Client: The target is a DNA-binding response regulator from Actinomycetota, possibly just one domain: MTSLVIASAATLVHVGLSATLGAAPDLVLVGTASTGAQARTLVADLDPDLVLIESHLYDEDPLALAAGLRQDAPHRGVVLIGAGDGQQTVAALEAGLSAYLPSSATVEMLLATIRHAAVAPGSFTAPDLARALRSRYQERQTLSPREGEVLRHLRTGASLSHIAQTLLVSESTVKTYVSRVYDKLGVHDRTQALAAAARVGLL

The starting nanobody, numbered sequentially, is: EVQLVESGGGLVQAGGSLRLFCAASGFTLSGDDVAWLRQAPGKRREWVALIEDDGDTFYADSVKDRFTISRDNAKNTVSLQMNSLKPEDTAIYFCARILGSRISLWGQGTQVTVSS

Modelled complex:
């Protein structure tokens, strides 16, 4: 028997999770909280095997709550439910959580994740984990459409005033784009920028 | 038994180099994604590098251009070459097998200490 506490500010989440868990005879819902403060009190009083935290808590950051509850007790599984984005996936992994699931997760995935997190709280489960790690790397290399246009003109040897005329913006605006391109590529001049962009396939 | 074992950690001067190894036993790494993570004392775990089953590699900003992850499928290993080491690279380094949607296996870790 695995004891659970649910934390969510959303009434429909409480109802849906309670019904789902009630159909699983190995899982026992021992408390529900609508705030982070209530969740901390329930967890301290009940010492559940697992805490399921939905990402919409209004009194504190759900990730910080989850990390703290995980850190306080190595035996405790902590699962965060959120929007399913890759940045939150990596953040949950780095915070030491047991899992991160999107709210669109199937009932089957939710129950399997809860059961695994309860017996292996030091593990980590999240959909598309390798993709999330890869996306964190690739996001740093992503230029905006305007930044990409500016970079392509820099390759041709065009002056900043020529680029400004071509793109129908001020020269001051072009300098801003150039600065952003250099920052995103981690460089300080045009020669370095073109070399860096070529290495990552932007040119 | 199925396990990952890290090796190659140690004490090194700032600016120096180390190579870490992650060896799999009881299973074959060649179909899996493998990540390196690290944890310094009193800090959260930090993702360091990823090598995918097809050989593509990806790195955290803090180690980009200094660290290189590679795999040797014939030896059933993944390695992490660490160059230009800094004191802030001091941590326990873990390799992790990623299978589908989860880290299915963690190594026990190897200590890297970089003195200033």

Consultant: All structures and binding effects here are computed, not measured.

Client: The binder's Glu52, in CDR2, forms a salt bridge with target Arg134. True or false: E52D changes predicted binding very little.

Consultant: False; it deteriorates sharply, and no reliable pose emerges. Aspartate keeps the charge but is one carbon shorter, so reach probably matters.

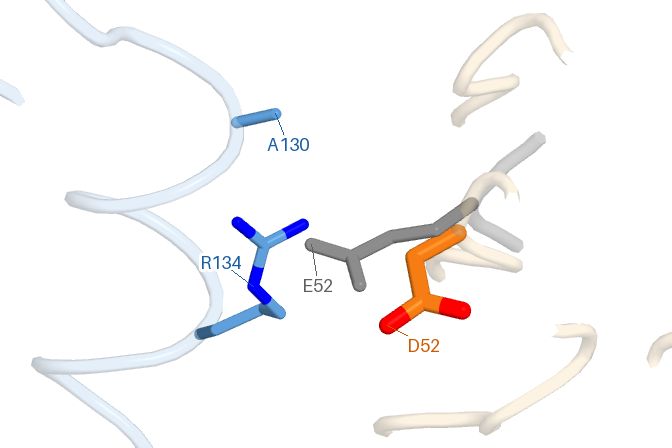
E52D near target Ala130 and Arg134, with the old side chain gray, the new one orange and target residues blue. Throughout, dashed lines are the polar contacts of just the one model drawn; the text follows the consensus of the predictions, so the two can differ.

Client: Leu50, also in CDR2, rests against the target's helical Ala130 and Leu133. Does L50I render the binder less effective?

Consultant: Yes, far less effective in the prediction, with no trustworthy placement. Isoleucine is equally hydrophobic, but branching nearer the backbone may spoil the fit.

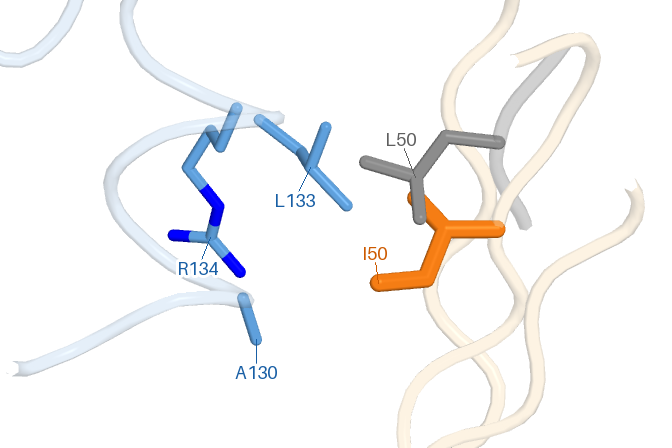
L50I near target Ala130, Leu133 and Arg134.

Client: Tyr59 in CDR2 leans on target Tyr137. With Y59S, does the binder become less sticky?

Consultant: No, it is predicted to be about equally sticky. Serine only grazes Tyr137, suggesting that the ring contributes little. The starting sequence remains the working design.

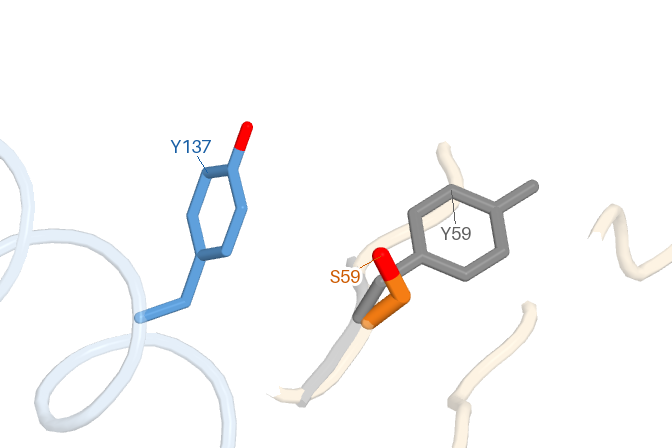
Y59S beside target Tyr137.

Client: Does L50R, replacing the leucine against target Ala130 and Leu133, tighten or loosen the modelled complex?

Consultant: It loosens it greatly, leaving no dependable pose. A long, charged side chain likely suits this nonpolar patch poorly, especially with the target's Arg134 nearby.

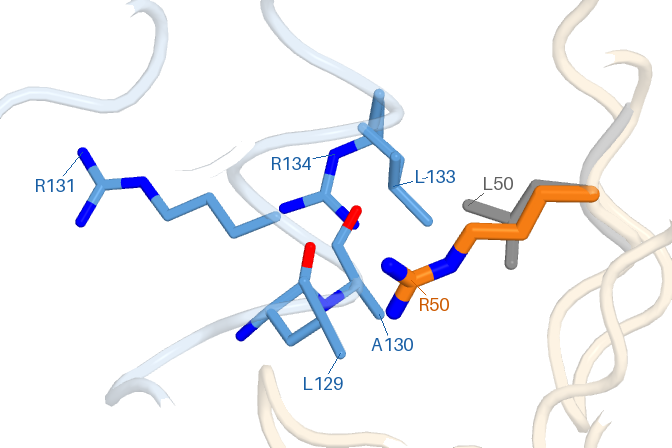
L50R laid onto the earlier design's pose, near target Ala130, Leu133 and Arg134.

Client: Suppose Y59D replaces the ring touching target Tyr137. Which way would binding move?

Consultant: Upward, the prediction says, so this becomes the working design. Asp59 makes a salt bridge and a backbone hydrogen bond with target Arg140, which the binder's Ala60 and Lys64 now contact too. Since serine brings no gain, the negative charge probably matters more than removing the ring.

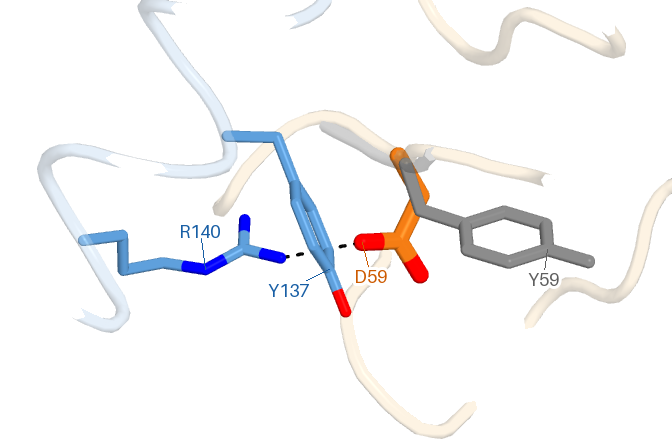
Y59D with target Tyr137 and Arg140.

Client: Phe58 in CDR2 lies against target Arg134 and Tyr137. True or false: F58L makes little difference to predicted binding.

Consultant: False; it falls steeply, and the binder finds no convincing position. Leucine may lack the flat surface that fits against arginine and tyrosine.

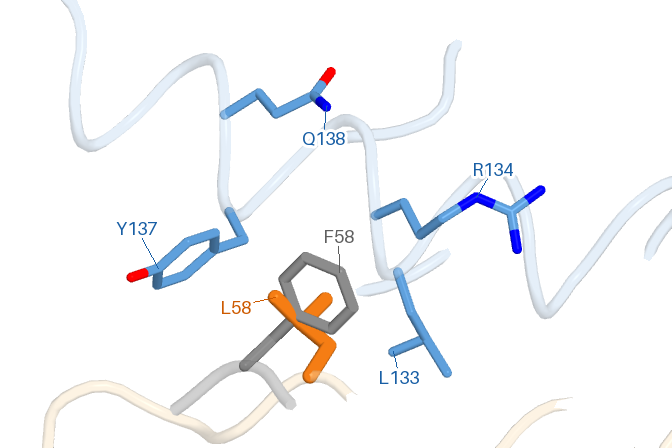
F58L among target Leu133, Arg134, Tyr137 and Gln138.

Client: Thr57 in CDR2 brushes target Tyr137, while Ser101 in CDR3 shares a backbone hydrogen bond with target Ala126. Do T57A and S101M together make the binder less effective?

Consultant: No, more effective by prediction, and both join the working design. Ala57 has no persistent contact. Met101 keeps the backbone bond and nestles against target Met109, Thr125, Ala126 and Pro127, while the binder's Arg102 gains hydrogen bonds to target His116 and Thr125. The extra packing could help, but neither substitution can be credited alone.

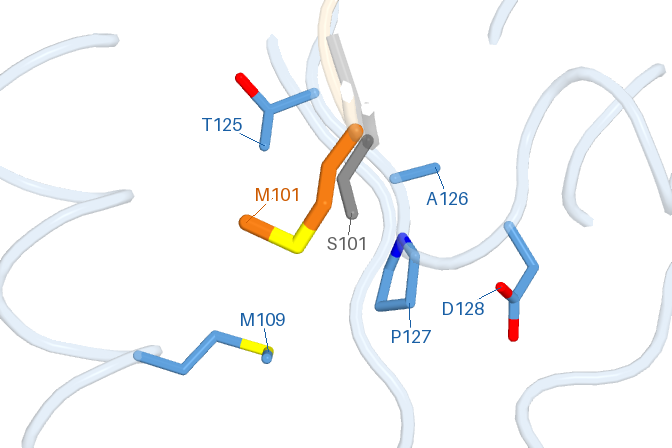
S101M near target Met109, Thr125, Ala126 and Pro127.

Client: Leu99 in CDR3 has no lasting contact with the target. Is the L99Q variant less sticky?

Consultant: No, it is expected to be stickier, and the working design takes it on. Gln99 makes no stable contact either, though the binder's Ile103 gains a backbone hydrogen bond to target Ser123. The effect may be indirect; the contacts at position 99 do not explain it.

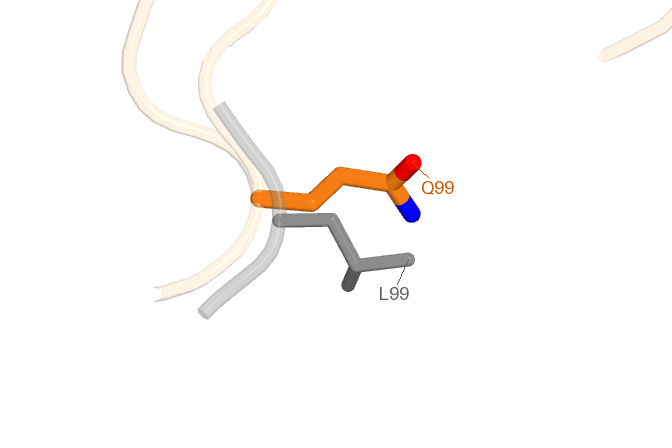
L99Q, with no target residue close enough to draw.

Client: Does F58Y, altering the ring against target Arg134 and Tyr137, tighten or loosen the modelled complex?

Consultant: Neither; it is about unchanged, and Phe58 stays. Tyrosine touches the same two residues, consistent with the aromatic ring being what counts.

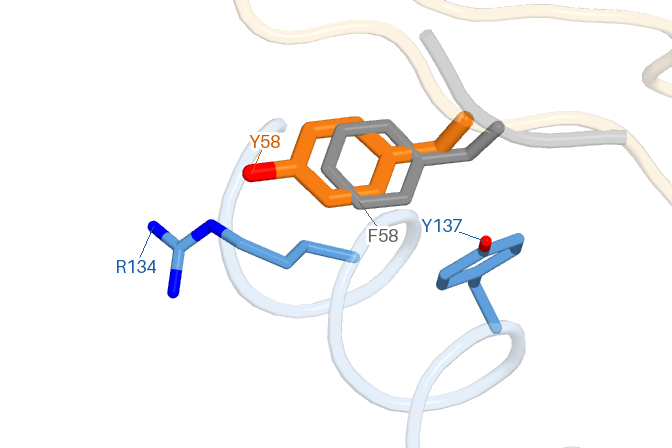
F58Y with target Arg134 and Tyr137.

Client: Asp59 pairs with target Arg140, and Met101 contacts target Ala126 and Pro127. If the working design acquires D59Y and M101S, where would binding go?

Consultant: Downward, most likely. Tyr59 returns to Tyr137 and gives up the Arg140 bonds. Ser101 retains only the backbone bond, and the binder's Lys64 gains a hydrogen bond to target Gln141. Losing the salt bridge is a plausible cause, though this variant cannot separate the two substitutions.

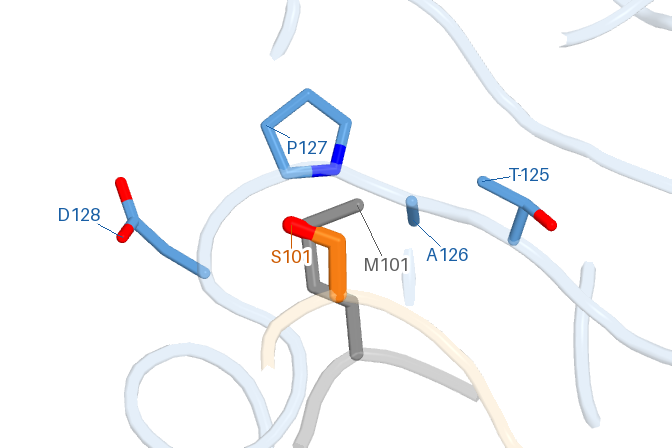
M101S near target Thr125, Ala126 and Pro127.

Client: True or false: F58P, removing the ring that meets target Arg134 and Tyr137, leaves predicted binding much the same.

Consultant: False; it deteriorates. Proline still touches both residues but, like leucine, offers no aromatic face. The contacts do not explain why it fares less badly than leucine.

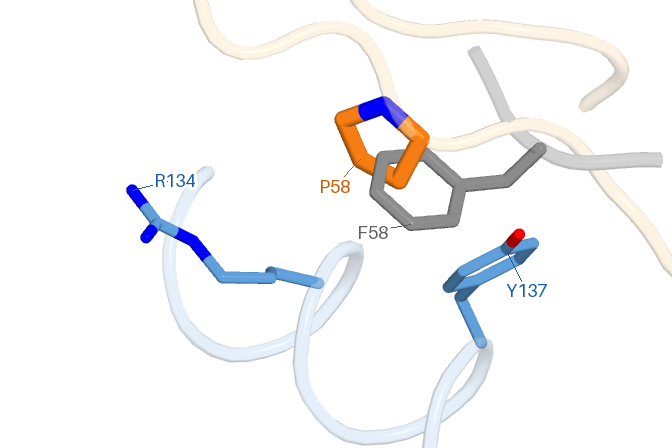
F58P with target Arg134 and Tyr137.

Client: Glu52 bridges to target Arg134, and Arg102 in CDR3 hydrogen-bonds to target His116 and Thr125. Does combining E52D with R102G render the binder less effective?

Consultant: Yes, less effective in the model. Asp52 scarcely reaches Arg134, which pairs with the binder's Asp33 instead. Gly102 loses both hydrogen bonds, and neighboring Ile103 loses contacts with target Leu93, Ser123 and Phe124. Either substitution could contribute, so the cost of losing Arg102 alone is unknown.

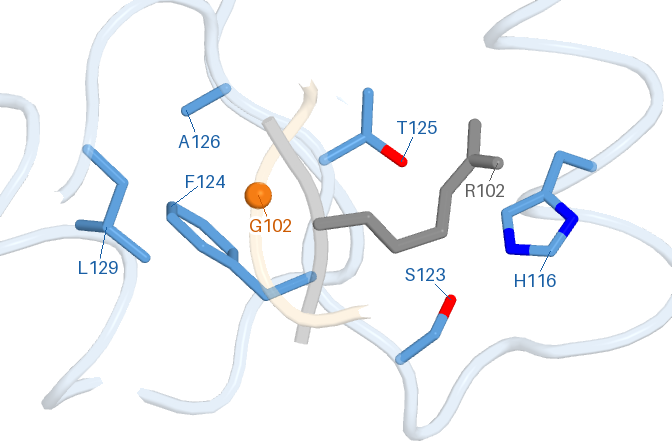
R102G near target His116, Phe124, Thr125 and Ala126.

Client: Ser104 in CDR3 has no regular partner on the target. With S104E, does the binder become less sticky?

Consultant: No, it is predicted to become stickier, and Glu104 enters the working design. It touches and hydrogen-bonds to target His116, probably because glutamate reaches where serine cannot. The gain comes despite Arg102 losing its own bond to His116, and Ile103 losing contacts with target Leu93 and Ser123.

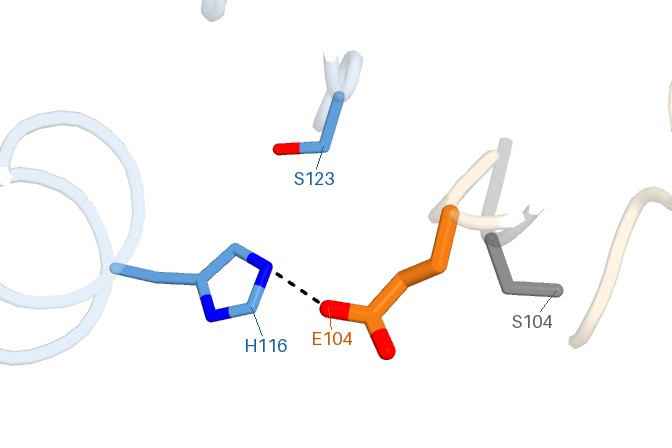
S104E with target His116 and Ser123.

Client: Met101 lies against target Met109, Thr125, Ala126 and Pro127. Does M101S alone tighten or loosen the modelled complex?

Consultant: Neither, to any clear degree, and Met101 stays. Serine loses the packing but preserves the backbone bond to Ala126, so the side chain seems dispensable here. That points toward Asp59 in the earlier double reversal, and cautions against crediting methionine for the gain alongside T57A.

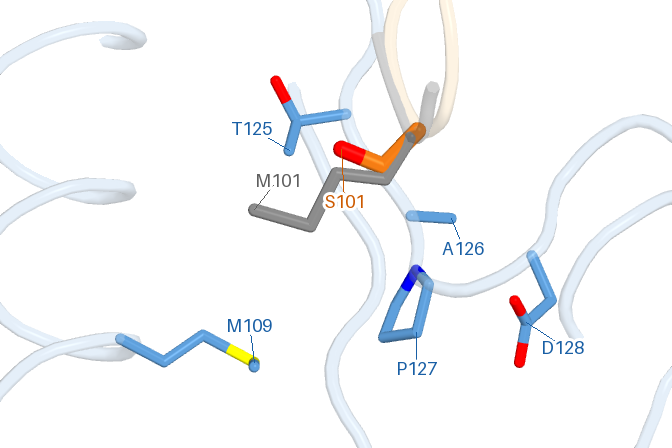
M101S near target Met109, Thr125, Ala126 and Pro127.

Client: Glu104 hydrogen-bonds to target His116. Which way would E104Y move binding?

Consultant: Far downward, by prediction. Tyr104 finds no lasting partner. The binder's Arg102 loses its bond to target Thr125, and framework Trp106 loses target Leu93 and Gly122, although Ile103 gains packing on Leu93 and Phe124. Beyond forfeiting the His116 bond, the bulky ring may unsettle this stretch.

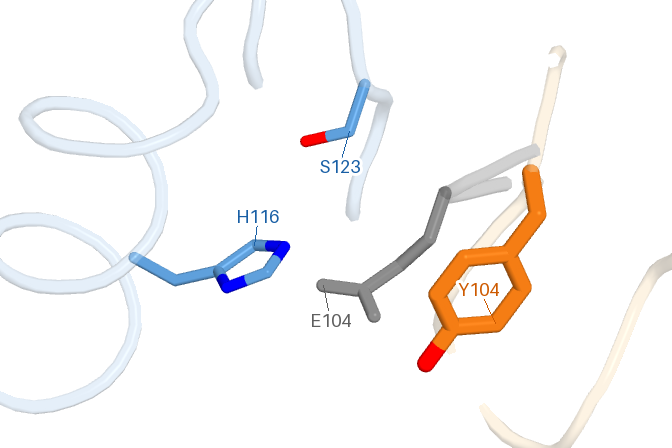
E104Y with target His116 and Ser123.

Client: Which design is best overall?

Consultant: The one carrying T57A, Y59D, L99Q, S101M and S104E, predicted to bind far better than the start, with a confidently modelled interface: EVQLVESGGGLVQAGGSLRLFCAASGFTLSGDDVAWLRQAPGKRREWVALIEDDGDAFDADSVKDRFTISRDNAKNTVSLQMNSLKPEDTAIYFCARIQGMRIELWGQGTQVTVSS

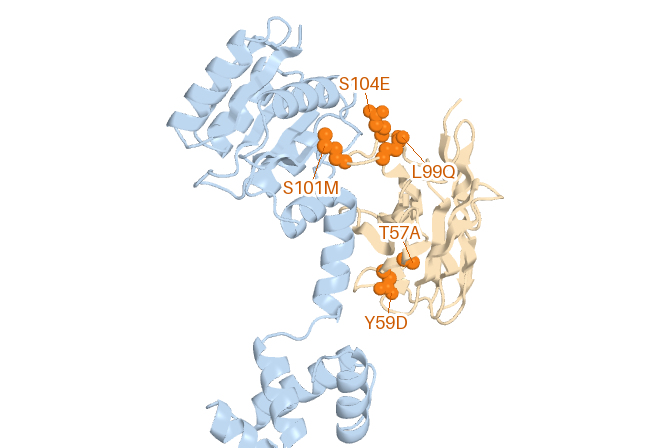
The final complex, target pale blue and binder pale orange, with side chains that differ from the start as orange spheres.

Client: What does this target want from a binder?

Consultant: Along the target's helix from Ala130 to Arg140, the predictions favor leucine at binder position 50, glutamate at 52 to reach Arg134, an aromatic ring at 58, and aspartate at 59, joining Asp61 against Arg140.

In CDR3, they favor glutamate at 104 for target His116 and glutamine over leucine at 99. Positions 101 and 103 make backbone bonds to the target's Ala126 and Phe124, with either methionine or serine serving at 101. Framework Leu37, Arg44, Arg45, Trp47 and Trp106 cover the target's Leu93 to Ala95, though no variant tests them.

The predictions disfavor isoleucine or arginine at 50, a shorter acid at 52, leucine or proline at 58, and tyrosine at 104.